A minibinder for a MoaD/ThiS family protein, one mutant at a time

A phenylalanine on one of the target's strands offers its broad aromatic ring to an 86-residue minibinder. The target is a MoaD/ThiS family protein from the Terrabacteria group. Every structure and binding outcome described here is computed, and none has been measured.

Target sequence: MQIEVSIPSMLRDCTKGKVKFPLEAQMLDEAISQIIIDYPLLRVHLYTESGELRKHVLIFYNDESIAWLERLDIPLQAGDRIMVFQAVSGG

Starting binder: NPGHIPSLKNPAEAVEQMIGIFRRAAAKKKETKMTLKHFRDLAEFIFGPKDGADVYEQLKGLPSANARLKILADVLEETVKRLRAQ

Co-folded model of the target and the binder:
């Protein structure tokens, strides 16, 4: 399934200048992993060294944060969206 | 404090996307599976620790997660309008 990914514009240097880009994946958990595989420079901005999502980062699948979902092995549908948000902080 | 405009920790474009997300979720017949902790964390993400705590206080007494999402979207939309009017 081809889905749309958007990232904060402040991170566009990590994605070769793209704020929005298509991604091919079948499952949501695969899609989240594939974003980092395709754009490895994103990893340090989204995840801690222990692999946890940073507190100032949210990832939405359509209308829900992945933090609210009971599971991430969810089949994708064409036109689904993944949106990354980054809170502005002084640190 | 009626003169205080809450801070926003995200650019206006991202906030507009969040408003849309929350209103769509709140409009569904199926209740969104969010805990009070999820709302506290979300309010702090959007507004920062102090203003987020104040917003969370407005949400925690509401009867359902979808009611909280609606009010959160309302607070966000009003905040954007007030910031643009400055």
């Amino acid at each position: 399934m081809q889905i749309e990914v958007s990232i904060p514009s402040m991170l566009r240097d990590c994605t070769k200048g793209k704020v929005k880009f298509p991604l091919e994946a079948q499952m949501l958990d695969e899609a989240i992993s594939q974003i980092i595989i395709d754009y490895p420079l994103l990893r340090v901005h989204l995840y801690t060294e222990s692999g946890e999502l940073r507190k100032h980062v949210l990832i939405f699948y359509n209308d829900e944060s992945i933090a609210w979902l009971e599971r991430l092995d969810i089949p994708l549908q064409a036109g689904d969206r993944i949106m990354v948000f980054q809170a502005v902080s002084g640190g | 404090n009626p003169g205080h405009i809450p801070s926003l920790k995200n650019p206006a474009e991202a906030v507009e996307q969040m408003i849309g997300i929350f209103r769509r979720a709140a409009a569904k017949k199926k209740e969104t599976k969010m805990t009070l902790k999820h709302f506290r964390d979300l309010a702090e993400f959007i507004f920062g620790p102090k203003d987020g705590a104040d917003v969370y206080e407005q949400l925690k007494g509401l009867p359902s997660a979808n009611a909280r999402l609606k009010i959160l979207a309302d607070v966000l939309e009003e905040t954007v309008k007030r910031l643009r009017a400055q």

That phenylalanine is F85. From the binder's first helix, A14, Q17, M18 and I21 gather around it, while I21 and F22 meet target F60. Binder R24 and K28 form salt bridges with target D63. Binder M34, in a loop, joins H38 and L42 of the second helix against target W68, and binder F45 lies against target H56, V57, L58, F85, Q86 and A87. Each mutant is built from and compared with the current lead, the best design so far, which at first is the starting binder.

1. Swapped into the current lead, Q17Y sharply impairs predicted binding. The glutamine in the first helix rests against target F85, but with tyrosine the binder has no reliable placement on the target. The larger, stiffer ring may not fit here, although there are no dependable new contacts to confirm this. The lead is unchanged.

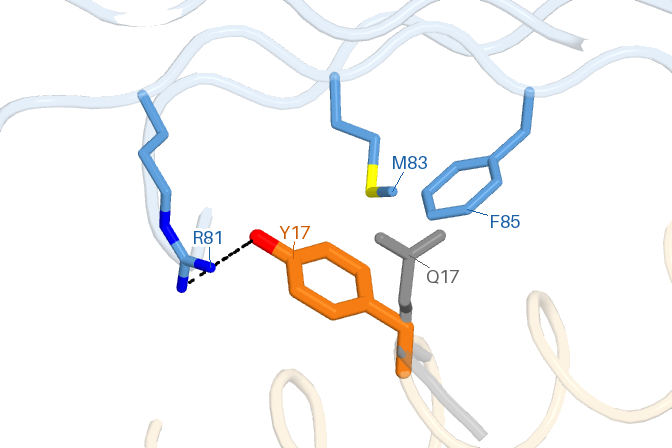
Q17Y near target R81, M83 and F85, with the old side chain in gray, the new one in orange and target residues in blue. Here and below, any dashes link polar atoms that lie close in one sampled model; the discussion ignores those that don't recur across predictions.

2. The L42P mutant is predicted to bind the target far worse. Leucine in the second helix lies against target W68, and the mutant yields no trustworthy complex. Proline lacks the backbone NH that a helix uses for hydrogen bonding, so it probably distorts the helix as well as removing the leucine's packing. L42 stays.

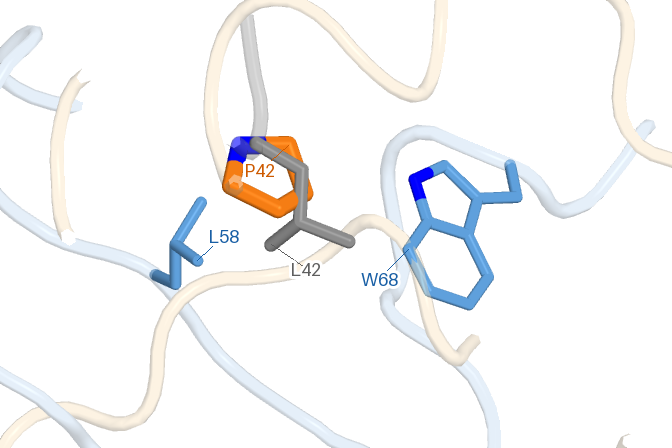
L42P, overlaid on the earlier design's pose, with target L58 and W68.

3. When introduced into this binder, A14F greatly weakens modelled binding. Alanine in the first helix touches target F85. Phenylalanine keeps that contact and reaches target P8, but binder K9 loses its packing against target A87. The bulky ring may push the neighbouring loop out of position, so an added contact need not be a net gain. Alanine is kept.

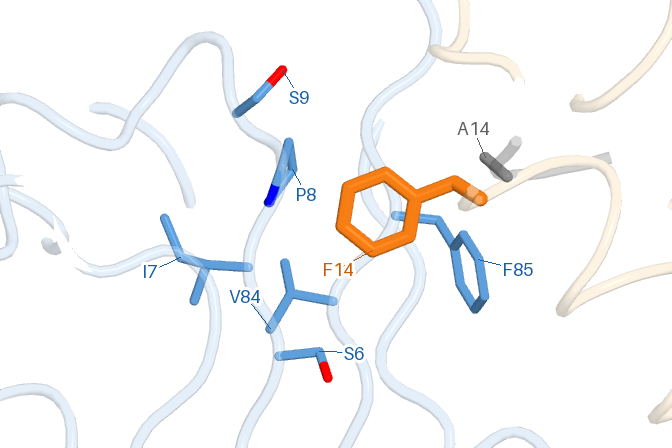
A14F with target S6, I7, P8, S9, V84 and F85.

4. For predicted binding, K33R is about neutral. This loop lysine only grazes target W68, whereas arginine forms a salt bridge with target E70. An exposed ion pair often gains little, because water already solvates both charges well, and that may be the case here. The substitution is not carried forward.

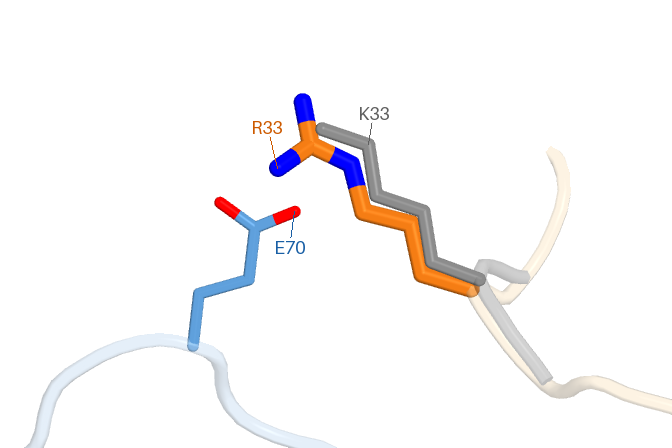
K33R with target E70.

5. Introducing I21R and R24Y together is expected to lower binding steeply. In the lead's first helix, I21 sits among target F60, D63, M83 and F85, and R24 pairs with D63. The mutant cannot be placed with confidence. Burying a charge in a mostly nonpolar patch and removing a salt bridge could each be costly, but their effects cannot be separated. Neither is kept.

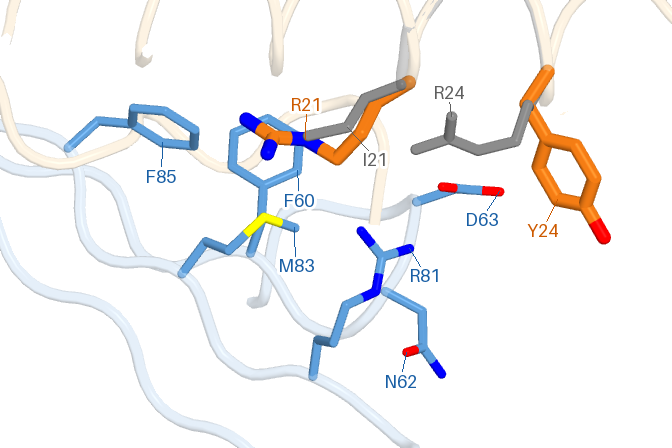
I21R and R24Y, overlaid on the earlier design's pose, with target F60, N62, D63, R81, M83 and F85.

6. Placed in the current lead, M18Q severely impairs computed binding. Methionine in the first helix presses against target F85, and with glutamine no convincing binding arrangement emerges. The two side chains are similar in length, which suggests that the trouble is a polar amide where the aromatic ring favors a nonpolar partner. The lead stands.

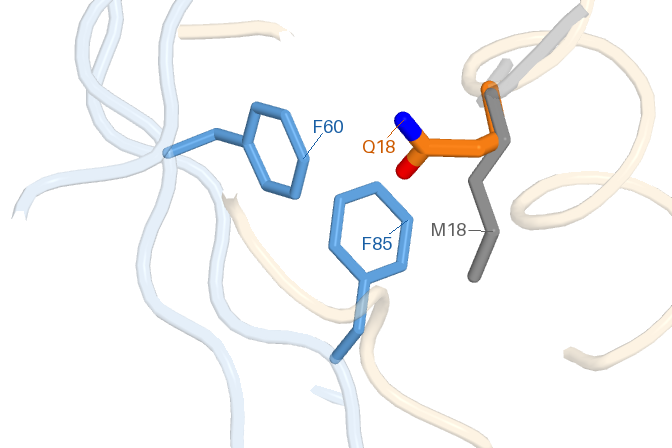
M18Q, superimposed on the earlier design's pose, with target F60 and F85.

7. The F45L mutant binds far worse in the prediction. From the second helix, phenylalanine spans two stretches of the target, H56 to L58 and F85 to A87. With leucine, the binder's position becomes uncertain. Leucine is also hydrophobic, so this spot probably depends on the size and flat shape of the ring. F45 is retained.

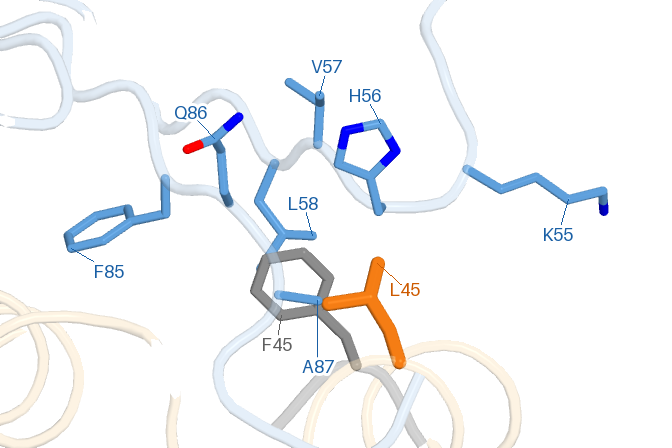
F45L with target K55, H56, V57, L58, F85, Q86 and A87.

8. When introduced into this binder, A53K has essentially no effect on predicted binding. The position lies in the third helix, and neither alanine nor lysine makes lasting contact with the target. That likely explains why a much longer, charged side chain is tolerated. The lead keeps its alanine.

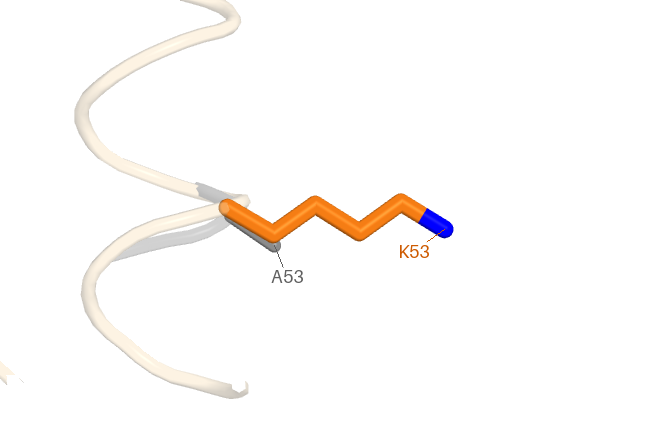
A53K, with no target residue close enough to be drawn.

9. M34L is unfavorable for modelled binding. Both the original loop methionine and the leucine lie against target W68, so the contacts alone do not explain the loss. A flexible, unbranched methionine may follow the face of the tryptophan more closely than a branched leucine can. M34 stays.

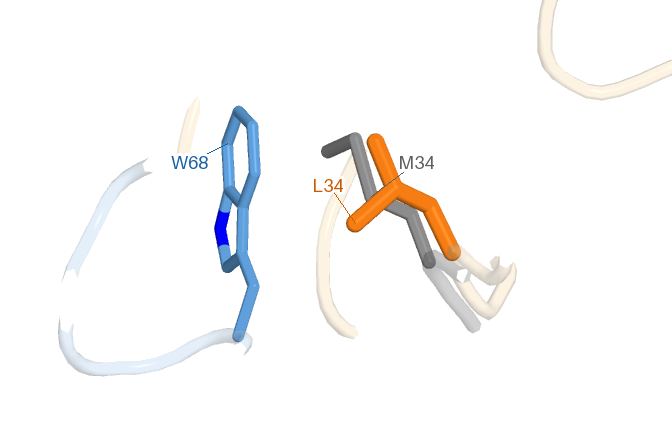
M34L with target W68.

10. Introducing R24F with K28M is predicted to lower binding drastically. R24 in the first helix and K28 in the following loop both form salt bridges with target D63. Neither replacement carries a charge, and the mutant has no dependable bound position. Leaving the aspartate without its positive partners is a plausible cause, though neither substitution is tested alone. Both are dropped.

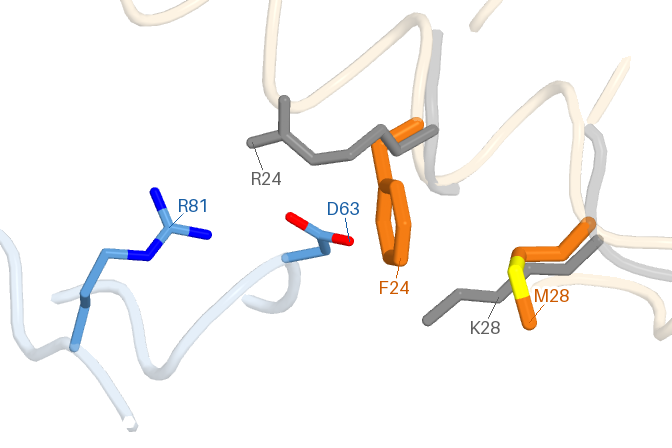
R24F and K28M, overlaid on the earlier design's pose, with target D63 and R81.

11. Swapped into the current lead together, K33H and L42I strongly impair predicted binding. Histidine gives up the loop lysine's glancing touch on target W68, and isoleucine meets target L58 where leucine met W68. Reduced packing around the tryptophan may be responsible, and isoleucine's branch near the backbone also suits a helix less well. The loss belongs to the pair, and neither is adopted.

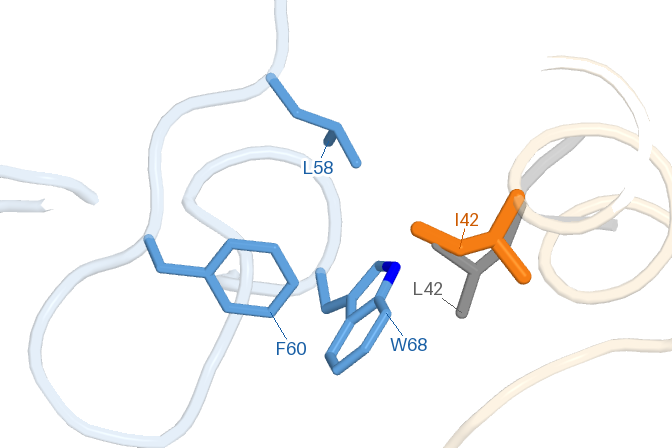
L42I with target L58, F60 and W68.

12. The Q17K mutant is computed to bind much worse. Glutamine lies against target F85, while lysine leaves no reliable complex to inspect. A positive charge may be unwelcome beside that ring. Since tyrosine also fares badly, the position seems to favor glutamine's combination of moderate size and neutrality. Q17 remains.

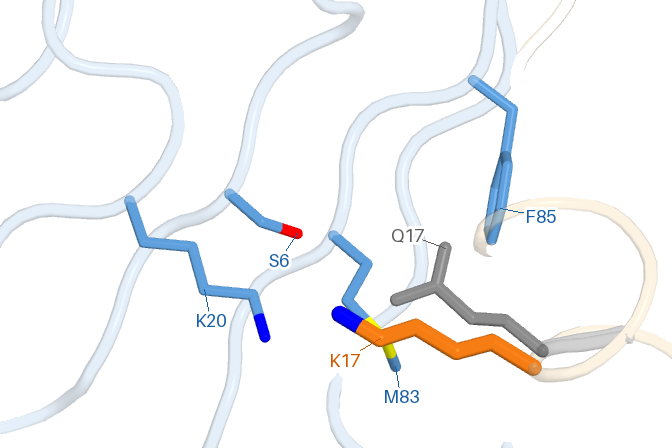
Q17K, superimposed on the earlier design's pose, with target S6, K20, M83 and F85.

13. When introduced into this binder, H38Q improves predicted binding. Histidine in the second helix rests against target W68. Glutamine preserves that packing and adds a hydrogen bond to the backbone of target A67. Its flexible amide can probably reach a partner that the rigid histidine ring cannot. This mutant becomes the current lead.

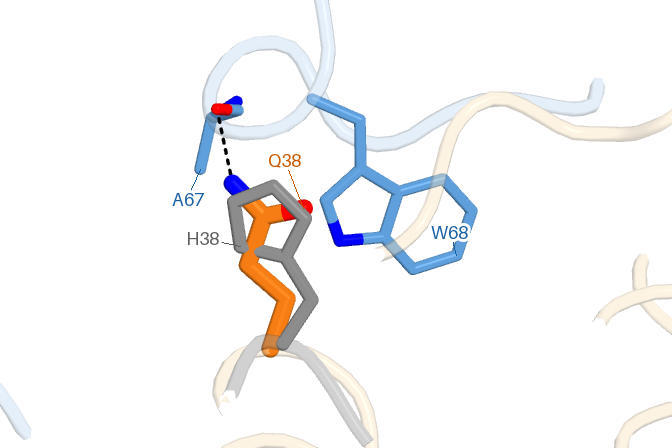
H38Q with target A67 and W68.

14. The pair A43V and P49D is favorable for modelled binding. Neither position 43 in the second helix nor position 49 in the third holds a steady contact with the target, before or after, so the contacts do not account for the gain. An indirect effect on how the helices sit is possible, and neither substitution can be credited alone. Both join H38Q in the lead.

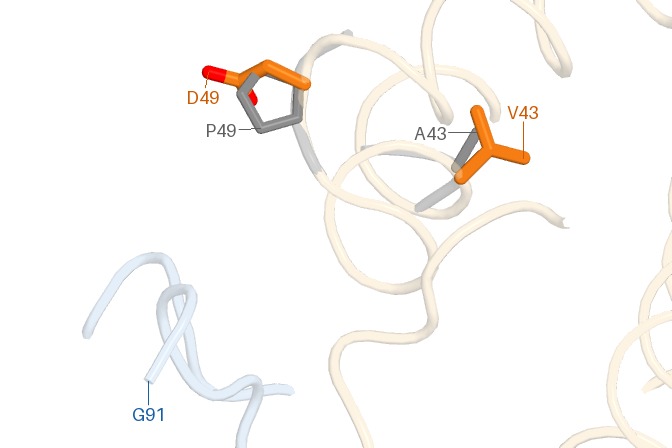
A43V and P49D with target G91.

15. Swapped into the current lead, M18L leaves predicted binding about the same. Leucine maintains the methionine's contact with target F85 and also touches target F60. Set beside M18Q, this suggests that nonpolar character matters more at this position than exact shape. With no clear gain, the lead keeps M18.

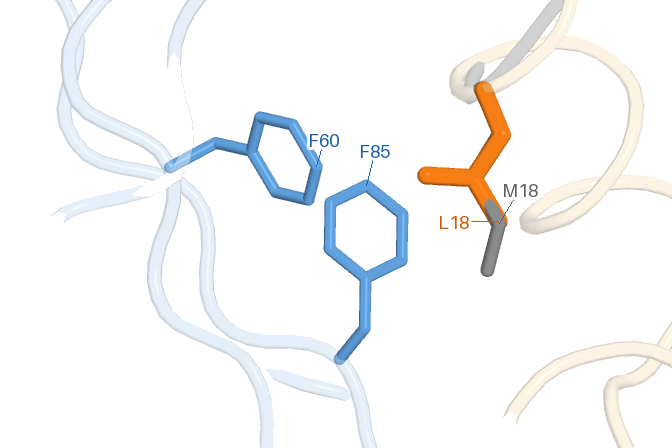
M18L with target F60 and F85.

16. The N10L mutant is predicted to bind the target better. Asparagine, in the loop before the first helix, only brushes target F85, Q86 and A87. Leucine settles against F85 and Q86, probably extending the nonpolar cover around the ring where a polar amide offered little. N10L is carried forward with H38Q, A43V and P49D.

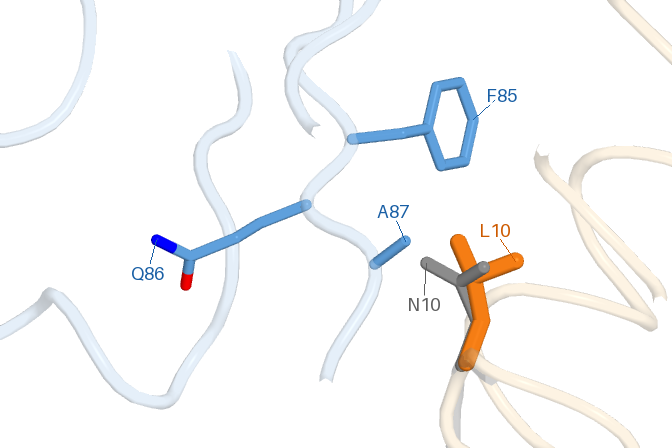
N10L with target F85, Q86 and A87.

17. Introducing K9G and F45K is expected to lower binding greatly. In the binder's loop, glycine keeps the backbone hydrogen bond to target V88 but loses the packing against target G91. Lysine at 45 touches target K55 and L58 and hydrogen-bonds to the K55 backbone, giving up the ring's contacts with H56, V57, F85, Q86 and A87. Elsewhere, binder L10, Q17 and L69 gain contacts with target A87, M83 and W68, respectively. Losing the ring is a plausible cause, given F45L, but K9G may contribute. Neither is kept.

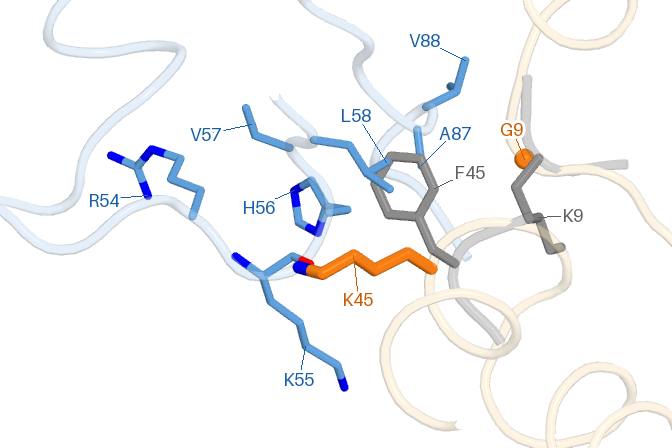
F45K and K9G with target R54, K55, H56, V57, L58, A87 and V88.

The best design overall is mutant 16, which carries N10L, H38Q, A43V and P49D. It is predicted to bind far better than the starting binder, and its interface is modelled with confidence.

Final binder: NPGHIPSLKLPAEAVEQMIGIFRRAAAKKKETKMTLKQFRDLVEFIFGDKDGADVYEQLKGLPSANARLKILADVLEETVKRLRAQ

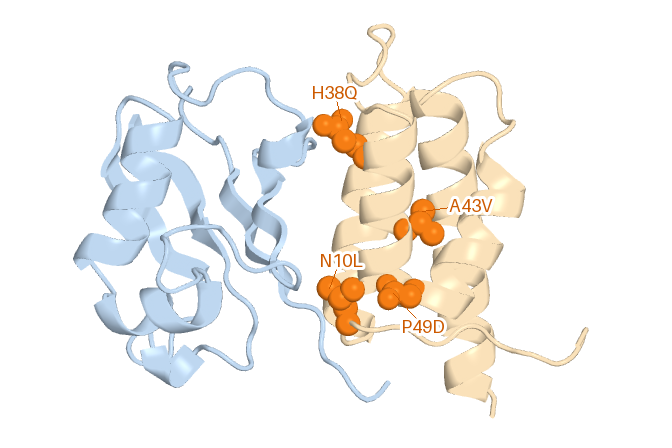
The whole final complex, with the target in pale blue, the binder in pale orange and the side chains that differ from the start as orange spheres.

The predictions favor a binder that surrounds target F85 and F60 with closely fitting, mostly nonpolar side chains. On the binder, that means leucine at 10, a small alanine at 14, a neutral glutamine at 17 and methionine or leucine at 18. I21 and F22 complete the patch, though I21 is changed only as part of a pair and F22 is untested. Binder position 45 favors phenylalanine, whose ring spans target H56 to L58 and F85 to A87.

Around target W68, the predictions favor binder M34 and L42 for packing, with glutamine at 38 to add a hydrogen bond to the target's A67 backbone. Target D63 appears to want positive partners, supplied by binder R24 and K28. Binder V43 and D49 help as a pair, for reasons the contacts do not reveal.

The predictions argue against bulky rings at binder positions 14 and 17, lysine at 17, a polar amide at 18, leucine at 34 or 45, proline at 42, and removing both charges that face target D63. An extra contact is no guarantee of better predicted binding. The gains that can be traced to the interface come where a side chain adds packing or a hydrogen bond while the main existing contacts stay in place.